Interviewer: The target is glutathione peroxidase 7: MVAARAAAWLLLAAAACAPREQDFYDFKAVNIRGKLVSLEKYRGSVSLVVNVASECGFTDQHYRALQQLQRDLGPHHFNVLAFPCNQFGQQEPDSNKEIESFARRTYSVSFPMFSKIAVTGTGAHPAFKYLTETSGKEPTWNFWKYLVAPDGKVIGAWDPTVSVEEIRPQITALVRKLILKKREDL

The starting minibinder is: QKYSEEEIEELKKELKELSKGGKLTKIERNFVKYFIKSPKKYKWTNKEIKALKEIADELYEQKIERLKSQ

A model of the two together, with the target as the first chain:
């Protein structure tokens, strides 16, 4: 009887002490200027994570809409997190410096940009492996979009044919909910 | 852009038909899929349209080869 109760206590204690599951904001990434940064800095905000390319038919409309979204909602409660990737049609061939220059000069980008990565396959960046595994949706072309909640969990994923404008109502609702929750916690 | 909206829409129709029963790599299949599904407002580069036309040519050759074996 005592041994069985002690075993039950150990099992309950083990579950209570289990490390929390890793989420998106637990990863690190190299920003587009070559500095290793923790994505933890975005925890508590809503993130739209996008694999981008400069030479794609989806580029112009996405960059314009992503920048407008960032201007309207960022940076305190929302950020676009853009990860250049050359895996789809080799449409991001240039250096990180050239990618940043293009985005800033052509679209006045003010959202965070990261160094070019792989997003699918065995060499995929761990943060994108997390997005794929938890959403069940692999990035299969340029401009997949993943919506990440303030707690780091993936709550939406869309292929390049779904516009930023179609996603905006869901993002705006989350940001509003976040602002109201933060006011309640003060 | 050298290609008119009409030319681009015709290419979408052609690829949709040719891709039935054809073999493409995973990359090519995704490219064609998202091209066909894309809104008309999206501006496709001349390099992309050239690549899609080459895919259409490959699918057409595959179709002809299948018809020869019937």
């Amino acid at each position: 009887m005592v041994a069985a109760r002690a075993a039950a206590w150990l099992l309950l204690a083990a579950a209570a002490c289990a490390p929390r599951e890793q989420d998106f904001y637990d990863f690190k990434a190299v920003n587009i200027r070559g500095k290793l940064v923790s994505l933890e800095k975005y925890r508590g905000s809503v993130s739209l994570v996008v694999n981008v390319a400069s030479e794609c038919g989806f580029t112009d409309q996405h960059y314009r809409a992503l920048q407008q979204l960032q201007r309207d909602l960022g940076p305190h409660h929302f950020n676009v997190l853009a990860f250049p990737c050359n895996q789809f049609g080799q449409q991001e061939p240039d250096s990180n410096k050239e990618i940043e220059s293009f985005a800033r000069r052509t679209y006045s980008v003010s959202f965070p940009m990261f160094s070019k990565i792989a997003v699918t396959g065995t060499g995929a960046h761990p943060a994108f492996k997390y997005l794929t595994e938890t959403s069940g949706k692999e990035p299969t072309w340029n401009f997949w979009k993943y919506l990440v909640a303030p707690d780091g969990k993936v709550i939406g994923a869309w292929d390049p044919t779904v516009s930023v404008e179609e996603i905006r109502p869901q993002i705006t609702a989350l940001v509003r909910k976040l602002i109201l929750k933060k006011r309640e916690d003060l | 852009q050298k290609y008119s909206e009409e030319e681009i829409e015709e290419l979408k129709k052609e690829l949709k038909e040719l891709s039935k029963g054809g073999k493409l790599t995973k990359i090519e299949r995704n490219f064609v899929k998202y091209f066909i599904k894309s809104p008309k407002k999206y501006k496709w580069t001349n390099k992309e349209i050239k690549a899609l036309k080459e895919i259409a040519d490959e699918l057409y050759e595959q179709k002809i080869e299948r018809l020869k074996s019937q």

Designer: All structures and binding outcomes here are computed predictions, not measurements.

Interviewer: If we make K63Y in the binder, do we lose affinity?

Designer: No, we are predicted to gain it. Position 63 sits in helix 3, where neither lysine nor tyrosine keeps a steady contact with the target. Elsewhere, binder K26 loses its salt bridge to target E138, so the contacts don't explain the gain. This variant becomes the template, the best design so far, on which the next round builds.

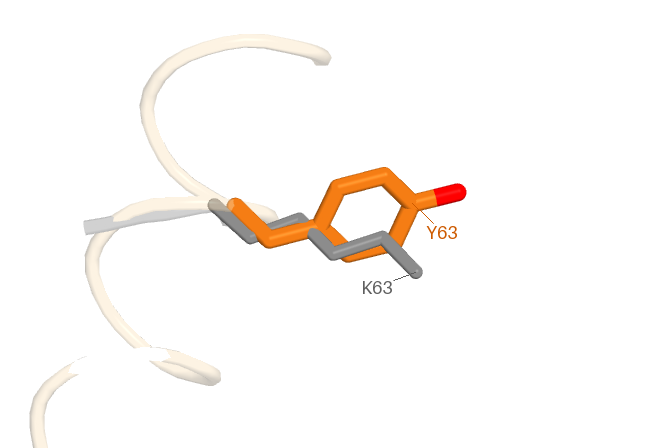
K63Y, old side chain gray and new orange, with no target residue (otherwise blue) near enough to draw. In every panel, a dashed line is a polar contact in that particular model; a bond that most other predictions lack is treated as absent in the text.

Interviewer: Would S38A with Y42F help or hurt the interaction?

Designer: Help, by prediction. Both lie in the loop between binder helices 2 and 3. Alanine rests against target F58, as serine does. Phenylalanine keeps tyrosine's contacts with target F58 and Q61 and adds H62, while binder K41 gains a hydrogen bond to target S163. Each substitution removes a hydroxyl, which may suit the nonpolar ring of F58, though this round can't divide the credit. Both join the template.

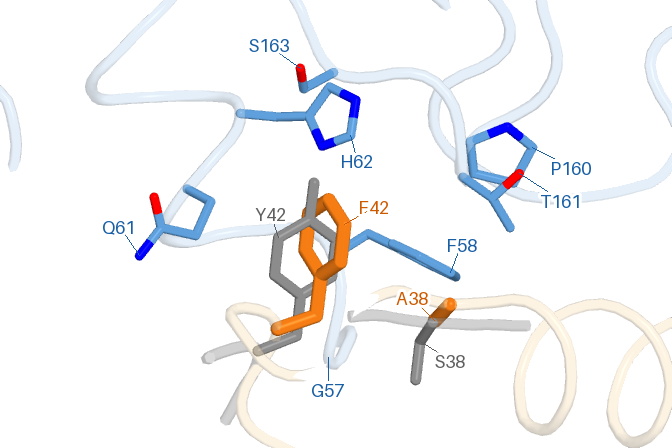
S38A and Y42F with target F58, Q61, H62 and S163.

Interviewer: What is your verdict on F31M with W44F: a help, a hindrance, or neither?

Designer: A predicted help. In helix 2, methionine takes over phenylalanine's contact with target W141. In the loop, phenylalanine replaces tryptophan against target G57 and F58. The partners stay the same, so a flexible chain or a smaller ring may simply fit better. Both substitutions are carried forward.

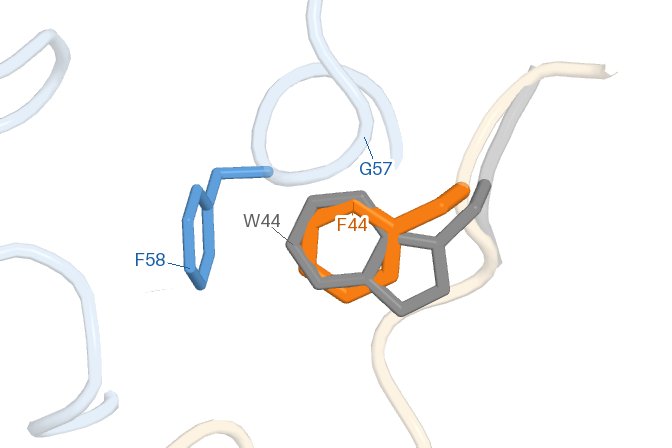
W44F with target G57 and F58.

Interviewer: Suppose I27E and P39L are introduced. What happens to binding?

Designer: It is expected to weaken greatly. In the template, I27 in helix 2 touches target W141, and P39 in the loop touches target T161. The variant has no reliable placement on the target. A charge beside the tryptophan could be responsible, as could a looser loop without proline. Neither is kept.

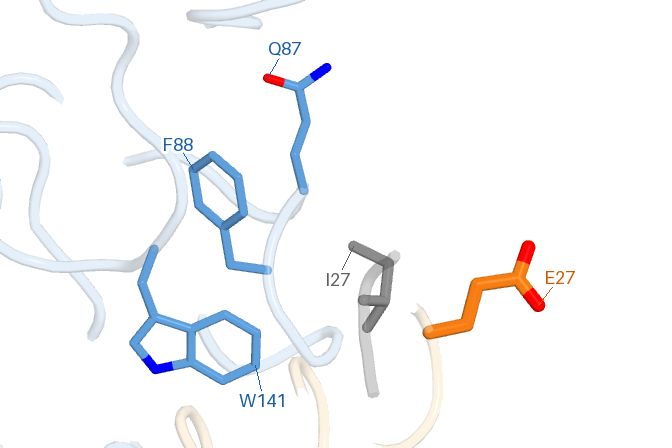
I27E overlaid on the template's pose, with target Q87, F88 and W141.

Interviewer: Classify binding after I27V with A38V: increased, decreased, or unchanged?

Designer: Sharply decreased in the prediction, so the template stands. Valine shortens the side chain facing target W141 and enlarges the one facing target F58. That might leave a gap at one site or crowd the other, but there is no trustworthy complex to inspect.

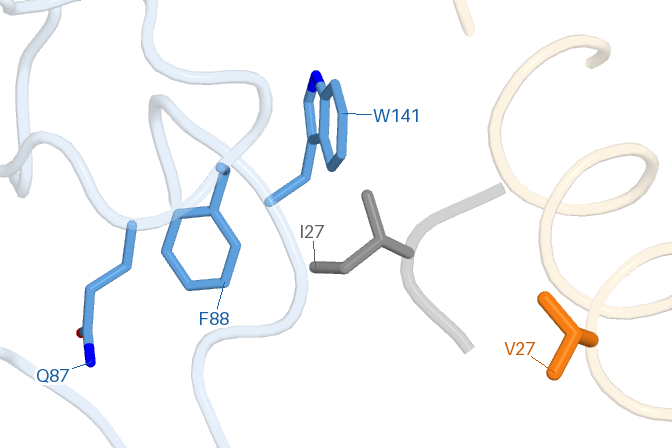
I27V overlaid on the template's pose, near target Q87, F88 and W141.

Interviewer: Is the binder improved by P39V with F42L?

Designer: It appears not; modelled binding is far worse. The loop gives up both the proline against target T161 and the aromatic ring against target F58, Q61 and H62, and the binder's position becomes uncertain. Both replacements are hydrophobic, which suggests that shape matters too. Neither is adopted.

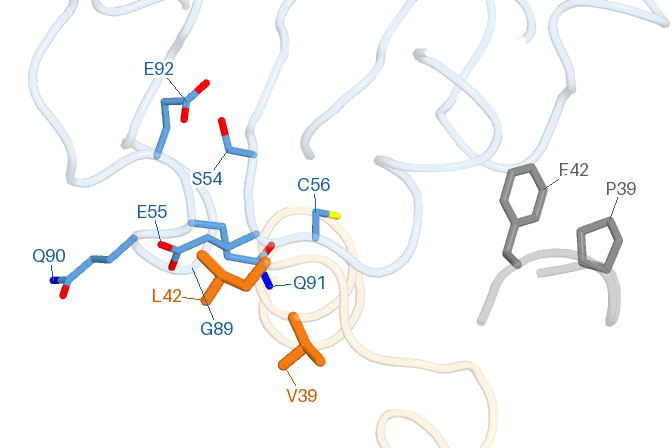
P39V and F42L laid onto the template's pose, with target E55, C56, Q90 and Q91.

Interviewer: If we make F42I alone, do we lose affinity?

Designer: Yes, predicted affinity falls steeply. Isoleucine holds none of the ring's contacts with target F58, Q61 and H62. The effect also spreads: binder Y34 leaves target T161, binder F44 leaves target G57, and binder K41 loses a salt bridge to target E165. The flat ring probably seats this region in a way a branched chain cannot. F42 stays.

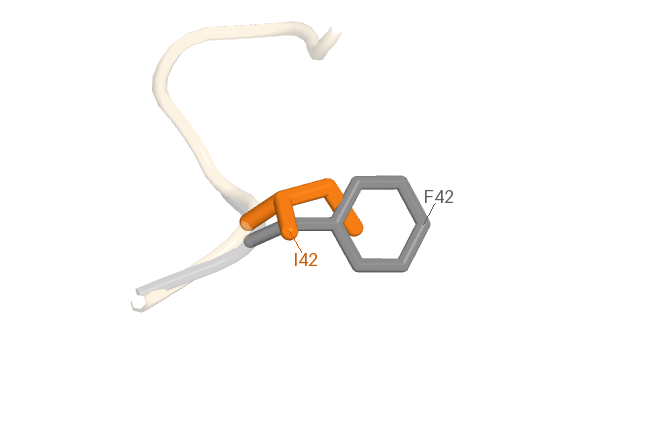
F42I with the template laid onto the variant's pose and no target residue within drawing range.

Interviewer: Would A38H with E48K help or hurt?

Designer: Hurt badly, according to the prediction. Binder E48, in helix 3, lies against target C56 and hydrogen-bonds to target Q91 and the backbone of G57. Lysine's charged side chain cannot accept hydrogen bonds, and histidine may be too bulky beside target F58. Either could explain why no dependable complex emerges. The template is unchanged.

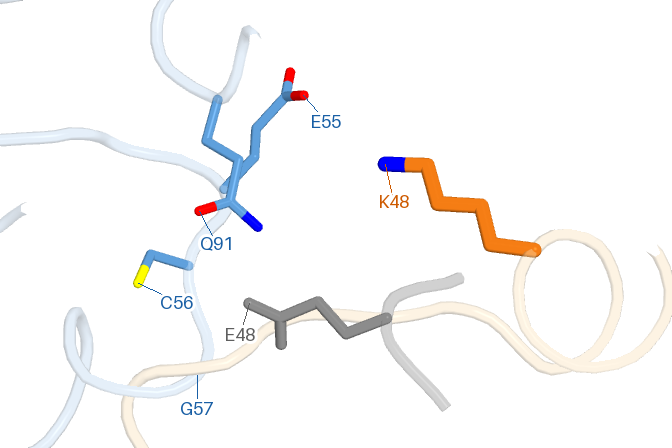
E48K superimposed on the template's pose, with target E55, C56, G57 and Q91.

Interviewer: Your verdict on M31F with F42K: help, hindrance, or neither?

Designer: A hindrance to computed binding. The binder sits differently, with position 31 no longer holding target W141 and position 42 away from target F58, Q61 and H62. Phenylalanine at 31 does reach W141 in the starting design, so I suspect the charged lysine, although the pair doesn't isolate it. Both are dropped.

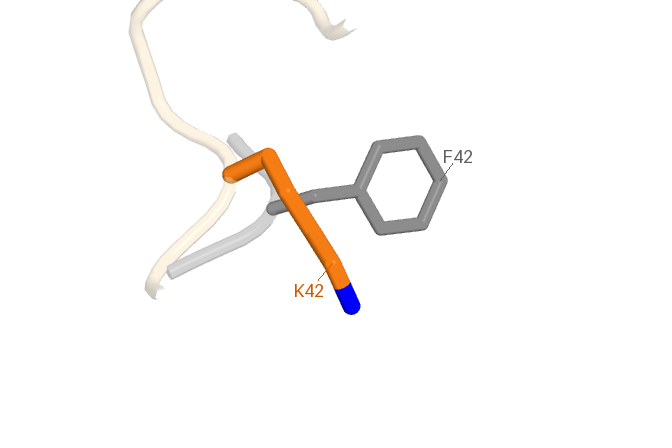
F42K with the template laid onto the variant's pose and no target residue close enough to show.

Interviewer: Suppose F44L and E48H go in together. What happens?

Designer: Predicted binding weakens a great deal, and the binder can't be placed with confidence. Leucine removes the ring that covers target G57 and F58, while histidine may fail to reproduce glutamate's hydrogen bonds to target G57 and Q91. Their separate costs are unknown, and the template takes neither.

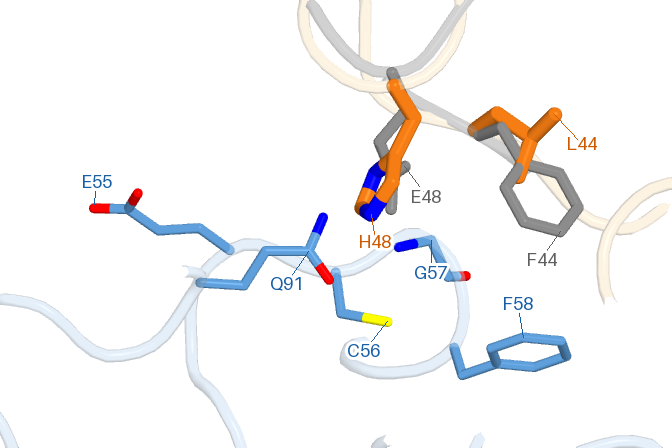
F44L and E48H laid onto the template's pose, with target C56, G57, F58 and Q91.

Interviewer: How do you classify binding with P39L alone?

Designer: As greatly decreased in the modelling. Proline meets target T161, whereas the leucine variant has no convincing bound arrangement. This substitution is therefore damaging even without I27E. Proline restricts the backbone and plausibly shapes the loop for its neighbors, so it remains.

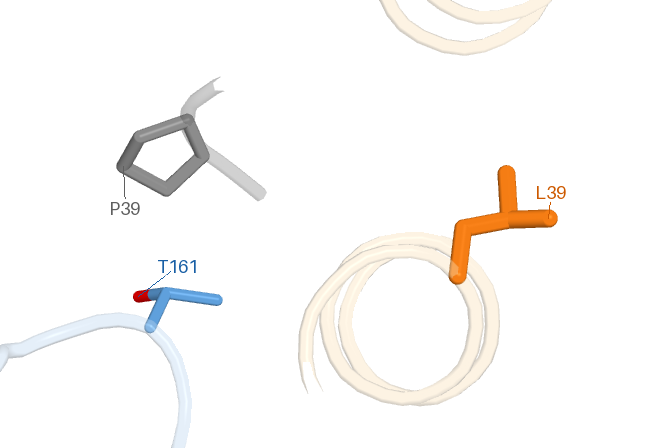
P39L overlaid on the template's pose, with target T161.

Interviewer: Is the binder improved by F42Y?

Designer: It appears not; predicted binding worsens. Tyrosine still touches target F58, Q61 and H62. Binder K26 regains its salt bridge to target E138, while binder K41 loses its own to target E165. The ring seems sufficient for the local contacts, but the hydroxyl carries a cost, perhaps by nudging the loop. The template keeps phenylalanine.

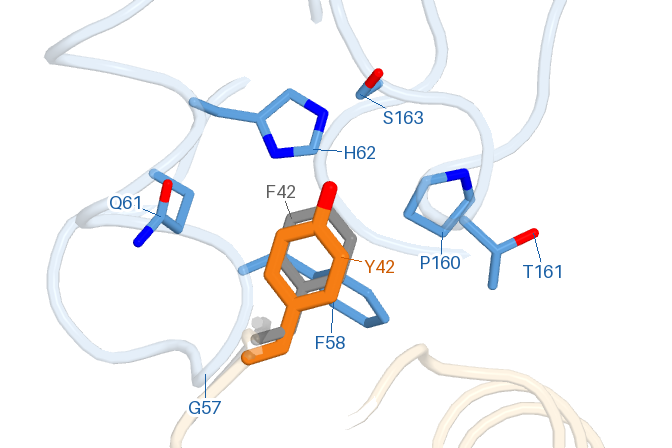
F42Y with target F58, Q61 and H62.

Interviewer: If we make I27Y, do we lose affinity?

Designer: Yes, computed affinity falls. Tyrosine keeps isoleucine's contact with target W141 and also reaches target G89, so the contacts don't account for the decline. Touching more of the target need not mean fitting it better. I27 is retained.

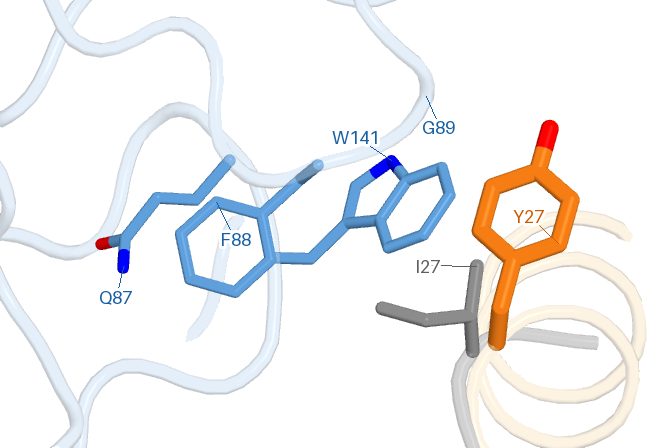
I27Y with target Q87, F88, G89 and W141.

Interviewer: Would A38S help or hurt?

Designer: Hurt, by a large predicted margin. Alanine nestles against target F58, but with serine the binder has no clear position. A hydroxyl may be costly to bury there. Serine does contact F58 in the starting design, so the size of the penalty may depend on the surrounding substitutions. Alanine stays.

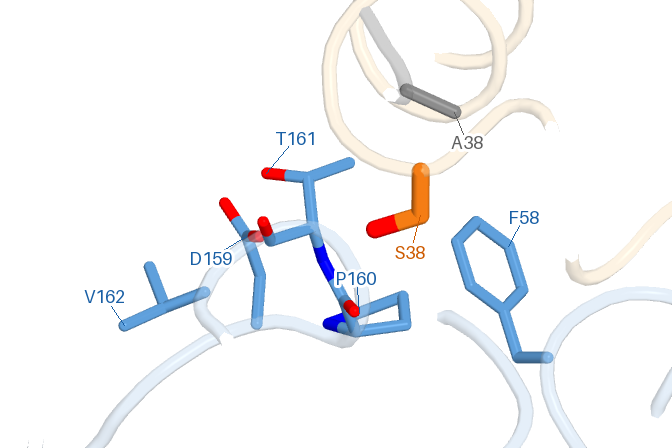
A38S superimposed on the template's pose, with target F58, D159, P160 and T161.

Interviewer: And P39N: a help, a hindrance, or neither?

Designer: A major hindrance to expected binding. The proline beside target T161 is gone, and no reliable complex is predicted. Polar asparagine fares like nonpolar leucine, which points to proline's backbone constraint more than to polarity. The template keeps P39.

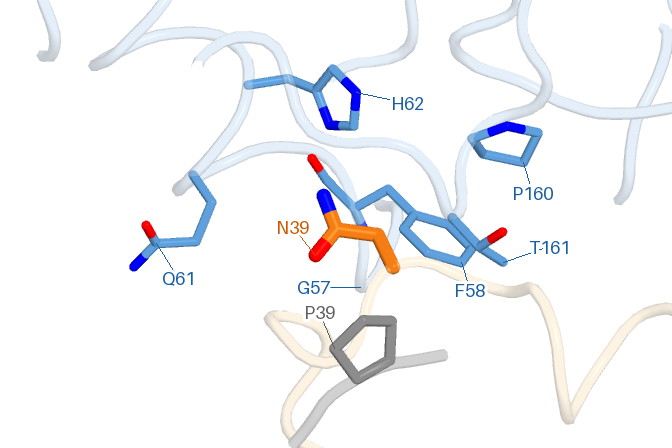
P39N laid onto the template's pose, with target F58, Q61, P160 and T161.

Interviewer: Which design is best overall?

Designer: The one carrying F31M, S38A, Y42F, W44F and K63Y. It is predicted to bind far better than the start, with a confidently modelled interface: QKYSEEEIEELKKELKELSKGGKLTKIERNMVKYFIKAPKKFKFTNKEIKALKEIADELYEQYIERLKSQ

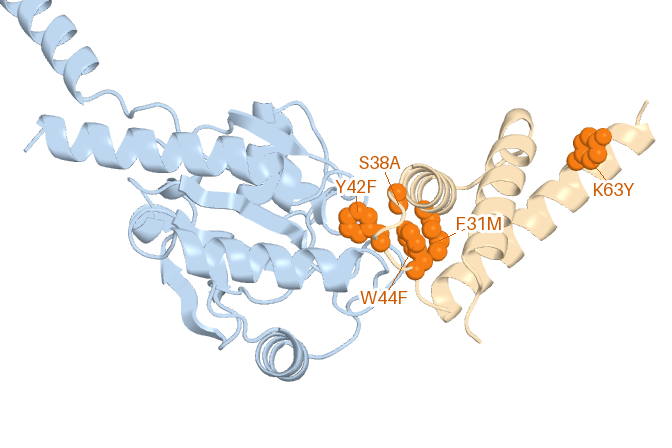
The final complex, target pale blue and binder pale orange, with side chains that differ from the start as orange spheres.

Interviewer: What does this target want from a binder?

Designer: The predictions favor a closely fitted, largely nonpolar loop around target F58: small alanine at 38, proline at 39 and phenylalanine at 42, each supported by single substitutions. Phenylalanine at 44 and methionine at 31 are favored as a pair, with M31 and I27 offering hydrophobic chains to target W141. Tyrosine at 63 is also preferred, for no evident structural reason.

Binder Y34, never varied, spans target F58, W141 and D159 through T161, and hydrogen-bonds to target T140. Binder K37 and K41, also unvaried, pair with target D159 and E165 respectively, while binder E48 hydrogen-bonds to target G57 and Q91.

The predictions argue against serine at 38, replacing P39, isoleucine or tyrosine at 42, and tyrosine at 27. Bulkier residues at 38, leucine at 44 and replacements for E48 also look unfavorable, though that evidence comes only from paired substitutions.